# A nanobody against the OB fold of an Ssb-like protein

An exposed tryptophan on a strand of the target lay where the nanobody's framework and CDR3 loop came together, with other aromatic and basic side chains around it. The target was a single-stranded DNA binding protein with an Ssb-like OB fold.

Target sequence: MKISELKPQNSFDELVVKIVEKNEPREIVRRFGGSARVCDLVGKDDDGDTVQITLWNDEIDQVQVDETVKITNGWVKEWNNQLQVSTGRNGKIEKMK

Starting nanobody: EVQLQASGGGLVQAGGSLRLSCAASRSISSDDIMGWYRQAPGKQRELVASINSDGSARYPDSVKGRFAISRDNAENTVYLQMNSLKPEDTAVYYCNTDGPYEDPFWGQGTQVTVSS

Computed backbone of the complex, before any changes:
């Protein structure tokens, strides 16, 4: 599916993007306890559209700028008038070769 | 962890109304986005209503004007008023809450069946 087809507060089956930006990871405290590392990235599809991507913990270490990745069974939310994509509870991110 | 329990489903004749509720086991932040979703047999789950922290709501065209979402943060509860029900609205209905730095929390579903 393409970035332009993403809808907020919905899941998606598969999204393939090239990572064009990876910001500095940071640590946050979750509202129900515990801490996590979070990283904000930007992905770009073949149509030239971009989307913010949020990765957590070990996901962060698996991807780098200029790599093409596939996000499967992901989630889309809207915050600050921008769409954000994540793996959600049941999704994953994988490098493409 | 937050547990969500949807209730209020049942069997209703076409043209009828139902009000679903979904209560959380813990306080839900006013910053969360809350939503109602449905899934009919053999179909993908679809959004039927969401409500942002500022109270603005979003609906797909299939239910716009018939369904209304609301939230009561003091009761940790989100509601879905469903009016002018059609057989096509038959599904299991689910609620969720979605925070800025968390994956969404999903509730157990409640069956809604609309007979013609």
């Amino acid at each position: 599916m393409k970035i332009s087809e993403l809808k907020p507060q919905n899941s998606f089956d598969e999204l393939v993007v090239k990572i064009v930006e990876k910001n500095e990871p940071r640590e946050i405290v979750r509202r129900f306890g515990g801490s996590a590392r979070v990283c904000d990235l930007v992905g770009k599809d073949d149509d030239g559209d971009t989307v913010q991507i949020t990765l957590w913990n070990d996901e962060i270490d698996q991807v780098q700028v200029d790599e093409t990745v596939k996000i499967t069974n992901g989630w889309v939310k809207e915050w600050n008038n921008q769409l954000q994509v994540s793996t959600g509870r049941n999704g994953k991110i994988e490098k493409m070769k | 962890e937050v547990q969500l329990q949807a209730s209020g489903g049942g069997l209703v004749q076409a043209g009828g109304s139902l009000r679903l509720s979904c209560a959380a086991s813990r306080s839900i932040s006013s910053d969360d986005i809350m939503g109602w979703y449905r899934q009919a047999p053999g179909k993908q789950r679809e959004l039927v209503a969401s409500i942002n922290s500022d109270g603005s709501a979003r609906y797909p065209d299939s239910v716009k004007g018939r369904f209304a979402i609301s939230r009561d943060n003091a009761e940790n509860t989100v509601y879905l008023q469903m009016n002018s029900l059609k057989p096509e609205d038959t599904a299991v209905y689910y609620c969720n809450t979605d925070g800025p730095y968390e994956d969404p929390f999903w509730g157990q579903g409640t069956q809604v069946t609309v007979s013609s």

All structures and outcomes here came from computation, and none was measured at the bench. Numbering is sequential along each chain, with no antibody scheme applied.

That tryptophan, target W75, was flanked by binder Y37, P104 and W106 and hydrogen-bonded to binder D98. Each variant carried three substitutions in the parent, meaning the best design up to that point.

## The CDR1 and CDR2 edge and the CDR3 tip

D32R/I33F/R58V had weaker predicted binding than the starting design. Binder D32 and R58 had formed salt bridges with target R31 and E78, respectively, and binder I33 had rested against target Q9. The variant could not be placed reliably on the target. Losing those charge pairs was a plausible cause, especially as the new arginine would have faced a like charge.

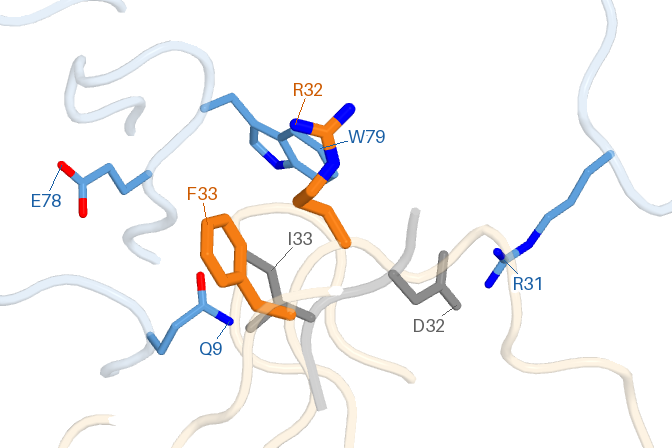
D32R and I33F overlaid on the parent's pose, with old side chains in gray, new ones in orange and target Q9, R31, E78 and W79 in blue. Only one of the repeated predictions is pictured each time, with dashes for its possible hydrogen bonds; the description keeps to bonds found in a majority of the models.

R58L/Y101F/P104D also weakened predicted binding, so the starting design remained the parent. Binder R58 had contacted target P8 and E78, binder Y101 had lain against target I28 and W56, and binder P104 had covered target W75. No dependable pose emerged, but leucine could not have kept the salt bridge, and aspartate was probably a poor partner for an indole ring.

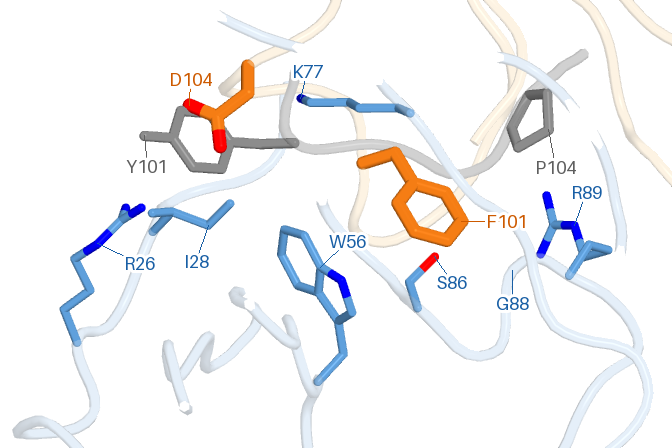
Y101F and P104D with target residues including I28, W56 and R89.

With D32A/P100Y/Y101P, predicted binding became much stronger, and this variant became the parent. Binder P100 had touched only target W79. Tyrosine kept that contact, reached target Q84 and hydrogen-bonded to target R26 and D40. The new proline at 101 retained the contacts with target I28 and W56 and added target V38, while binder A32 gave up the salt bridge and found no steady partner. The gain plausibly came from a ring that could lie against tryptophan while extending a hydroxyl to charged residues, with proline fitting the nonpolar patch next door, although no substitution was tested alone.

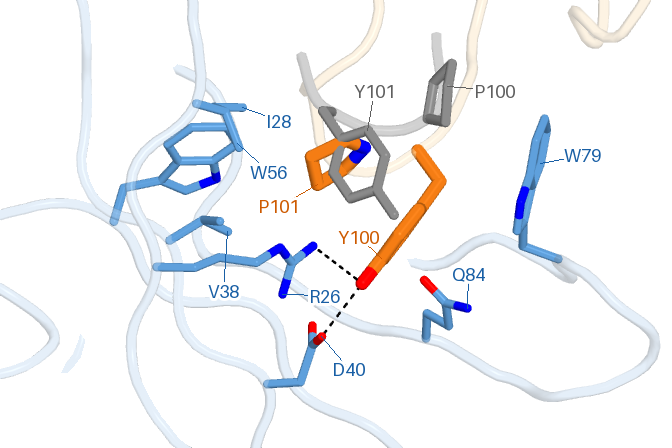
P100Y and Y101P among target R26, I28, V38, D40, W56, W79 and Q84.

## CDR3 along target K77, W79 and W56

D31Y/G99K/F105V made predicted binding much weaker. In the new parent, binder D31 touched target W79, the backbone of binder G99 hydrogen-bonded to target K77, and binder F105 met target F32. The variant's placement was uncertain. A lysine near target K77 may have been repelled, and valine offered less surface than phenylalanine.

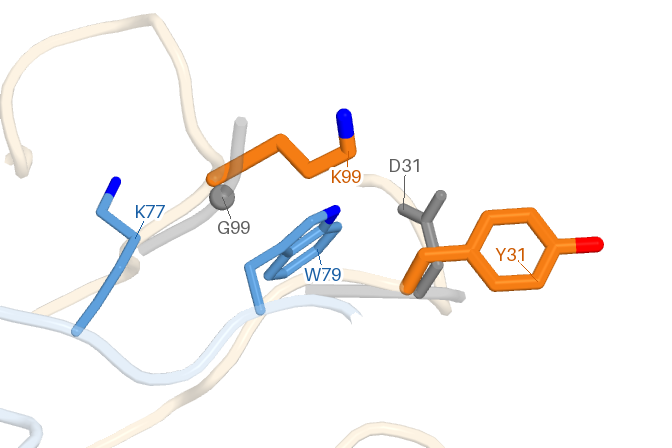
G99K and D31Y overlaid on the parent's pose beside target K77 and W79.

D31Y/G99A/P101F was likewise predicted to bind far more weakly. The parent's contacts with target W79, K77 and the I28, V38 and W56 patch were all at stake, and no trustworthy pose showed what replaced them. Phenylalanine could suit a nonpolar patch, but it added bulk and removed the backbone restraint of proline, either of which might have disturbed the loop.

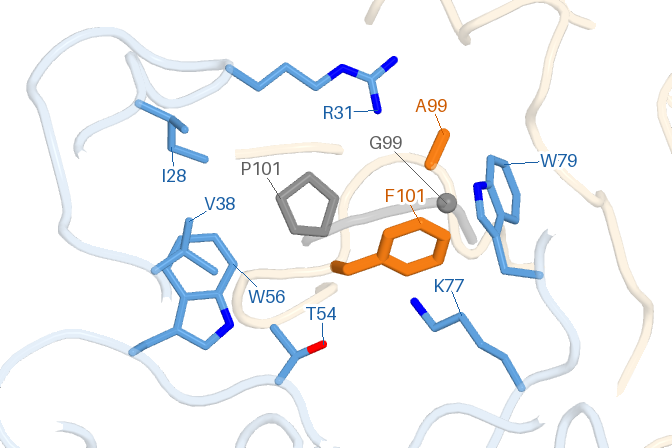
P101F and G99A on the parent's pose, with target residues including I28, V38, W56 and K77.

For Y100P/P101Y/D103E, predicted binding was much weaker. The variant restored the starting order of proline and tyrosine and lengthened binder D103, which had hydrogen-bonded to target S86 and touched target G88. Its new contacts could not be assigned with confidence, though proline at 100 had no hydroxyl to offer target R26 and D40.

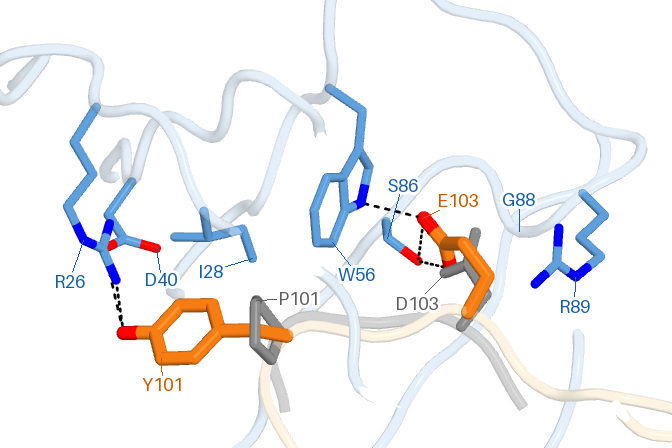
P101Y and D103E with target R26, I28, D40, W56, S86, G88 and R89.

G99A/Y100P/P101Y gave far weaker predicted binding too, this time with a readable pose. Binder A99 kept the backbone hydrogen bond to target K77, and binder P100 touched target W79. Binder Y101 took over the hydrogen bonds to target R26 and D40 while lying against target I28, V38, T54 and W56. Further along, binder residues 103 to 105 gained contact with target R89, and the hydrogen bond to target S86 disappeared.

These contacts did not readily explain so large a drop. They did suggest that reaching target R26 and D40 was not sufficient, and that the tyrosine's place in the loop mattered, although a cost from G99A could not be excluded.

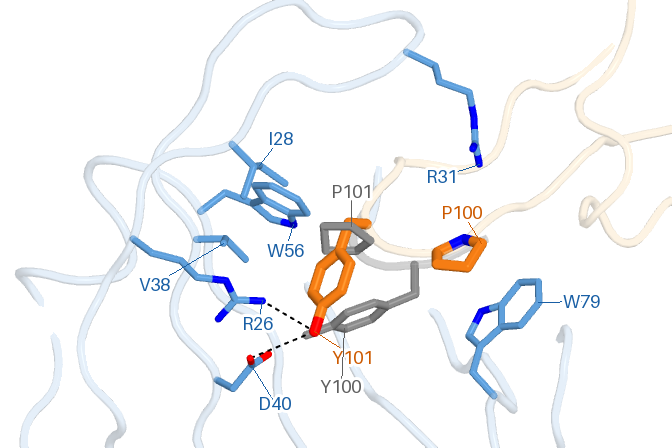
P101Y and Y100P among target R26, I28, R31, V38, D40, W56 and W79.

## The flank around target Q9, W75 and E78

D31I/R58G/P104I sharply weakened predicted binding. The replaced residues had contacted target W79, E78 and W75, respectively, and the variant had no well-defined pose. Glycine could not preserve the salt bridge to target E78. Every replacement of binder R58 accompanied a loss, which hinted that this charge pair was useful without isolating it.

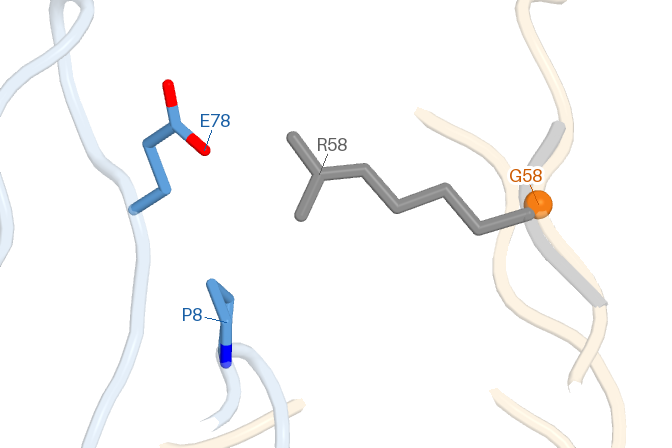
R58G overlaid on the parent's pose near target P8 and E78.

D31R/I33L/P104D came out much weaker in predicted binding. Binder I33 had sat against target Q9 and W79, with binder D31 also on that tryptophan and binder P104 on target W75. The new arrangement was unresolved. As with the earlier aspartate and isoleucine at 104, removing proline may have loosened the loop over target W75.

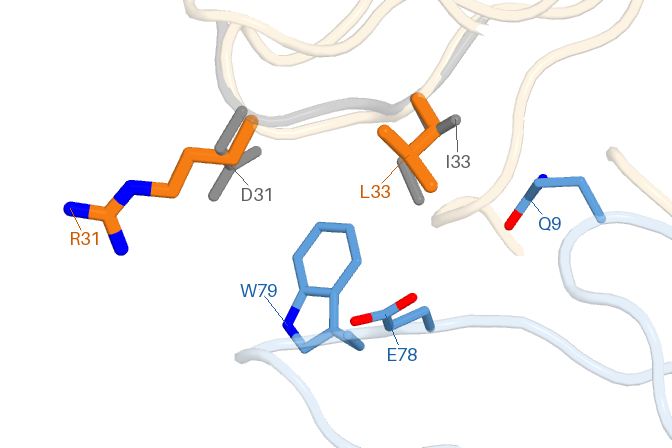
I33L and D31R on the parent's pose beside target Q9, E78 and W79.

## The pocket by target R26, D40 and Q84

After D98S/Y100D/P101D, predicted binding was far weaker. Binder D98 had hydrogen-bonded to target Q9 and W75 and formed a salt bridge with target K77, a network that neutral serine was unlikely to maintain. There was no reliable pose, but the parent's geometry would have put one new aspartate toward acidic target D40 and the other on the nonpolar patch.

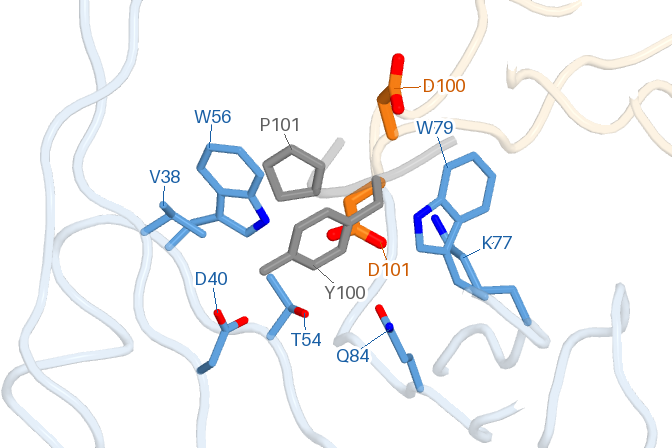
Y100D and P101D overlaid on the parent's pose, with target residues including V38, D40, W56 and W79.

S27N/Y100H/F105L led to much weaker predicted binding. Binder S27 had made no lasting contact, whereas binder Y100 had reached target R26 and D40 and binder F105 had touched target F32. Histidine, though aromatic and polar, may have been too short to stand in for tyrosine. The variant's position was too uncertain to confirm this.

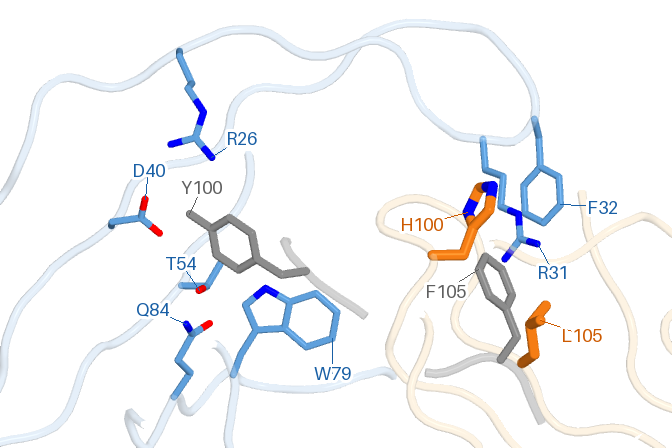
Y100H and F105L on the parent's pose, with target residues including R26, F32, D40 and W79.

Y100D/E102P/P104I was predicted to bind much more weakly than the parent. Binder E102 had hydrogen-bonded to the backbone of target R31 and, through its own backbone, to target K77. Proline lacked both the carboxylate and the backbone NH, and the rings facing target W79 and W75 were removed at the same time. Without a credible pose, these possible costs could not be separated.

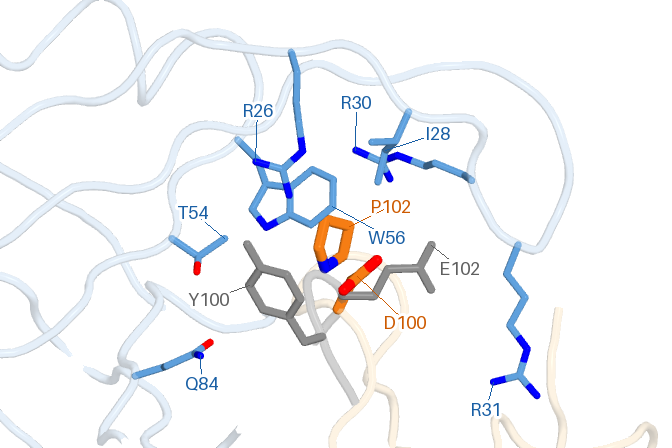
Y100D and E102P overlaid on the parent's pose, with target residues including R26, R30, R31 and Q84.

D31S/Y100V/P101L also left predicted binding far weaker. Binder D31 and Y100 had shared target W79, while binder P101 had occupied the patch by target W56. No firm placement was found. Valine and leucine supplied no side-chain hydrogen bonds, so nonpolar character alone seemed insufficient at the loop tip.

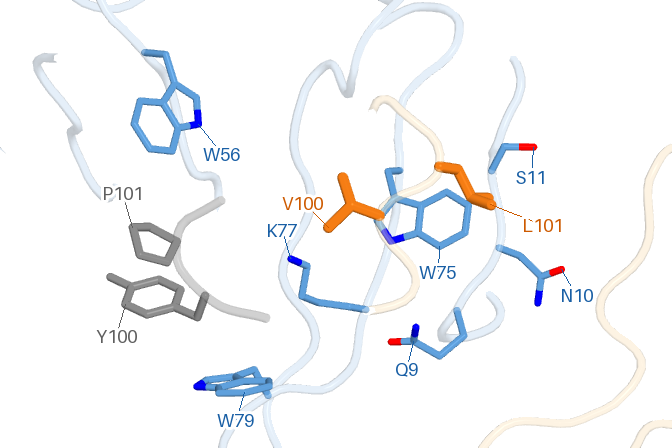
Y100V and P101L on the parent's pose, with target residues including Q9, W56, W75 and W79.

## The basic rim at target R30, R31 and R89

With S27Q/G99R/F105I, predicted binding was much weaker. The parent's backbone bond to target K77 and ring contact with target F32 could not be followed into the variant, whose pose was doubtful. Arginine at 99, like lysine before it, may have been unwelcome near target R31 and K77.

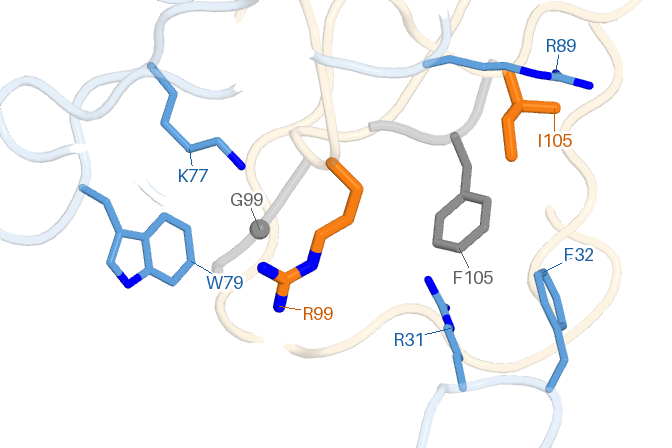
G99R and F105I overlaid on the parent's pose among target R31, F32, K77, W79 and R89.

G99L/D103E/F105R made predicted binding much stronger and was carried forward as the parent. Where glycine had offered a backbone hydrogen bond to target K77, binder L99 nestled against target R31 and W79, showing that a large uncharged side chain could fit. Binder D103 had reached target S86 and G88. The longer E103 formed salt bridges with target R30 and R89 and lay against target W56, G88 and R89. Binder R105 kept the contact with target F32, though it came close to the like charge of target R30.

Elsewhere, binder R26 gained contact with target F32, including a hydrogen bond to its backbone, and binder Q44 hydrogen-bonded to target D13. Binder D31 and I33 left target W79, and binder P101 no longer packed against target W56. The leucine packing and glutamate salt bridges were the likeliest sources of the gain, but neither was isolated, and D103E had earlier appeared in a variant with much weaker predicted binding.

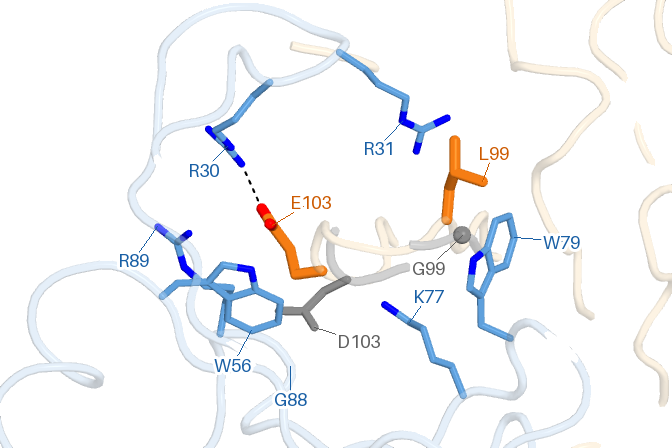
D103E and G99L among target R30, R31, W56, K77, W79, G88 and R89.

D98N/Y100G/E102R was far weaker in predicted binding than this parent. Binder D98 and E102 had formed salt bridges with target K77 and R31, respectively, and binder Y100 had engaged target R26, D40, W79 and Q84. The variant settled into no convincing pose. Neutralizing one acid, reversing the other and deleting the ring probably removed much of the loop's fit to this basic surface.

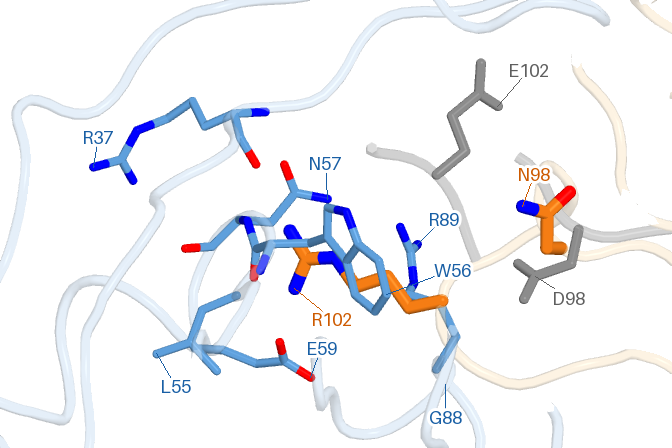
E102R and D98N on the parent's pose, with target residues including W56, G88 and R89.

## The whole interface

The best design combined D32A/P100Y/Y101P with G99L/D103E/F105R. Its predicted binding was much stronger than that of the starting nanobody, and its interface was modelled with confidence.

Final nanobody: EVQLQASGGGLVQAGGSLRLSCAASRSISSDAIMGWYRQAPGKQRELVASINSDGSARYPDSVKGRFAISRDNAENTVYLQMNSLKPEDTAVYYCNTDLYPEEPRWGQGTQVTVSS

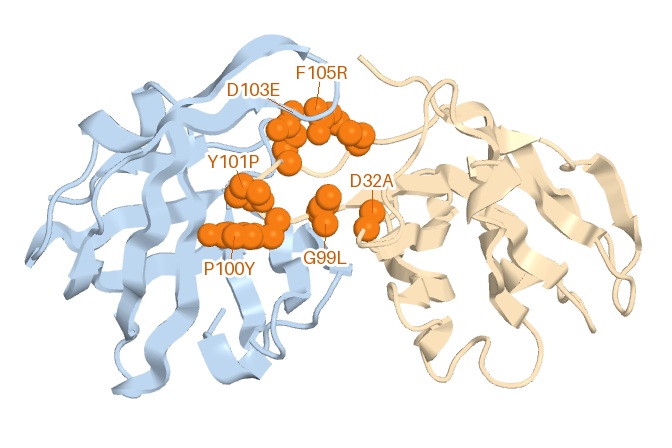
The final complex, with the target in pale blue, the binder in pale orange and the side chains that differ from the start as orange spheres.

The predictions favored an interface carried by CDR3, with acids facing the target's basic residues and rings or nonpolar groups against its tryptophans. On the binder, that meant aspartate at 98 for target K77, Q9 and W75, leucine at 99 for target R31 and W79, and tyrosine at 100 reaching from target W79 to target R26 and D40. Proline at 101 sat by target I28, and glutamates at 102 and 103 met target R30, R31 and R89. Binder Y37, P104 and W106 surrounded target W75, binder R58 paired with target E78, and binder V2, R26 and R105 gathered at target F32.

The predictions disfavored variants that put a positive charge at binder position 99 or 102, removed the charge at 58 or 98, replaced the proline at 104, or departed from tyrosine followed by proline at 100 and 101. Because substitutions always came in groups, these preferences were better supported as combinations than as rules for single positions.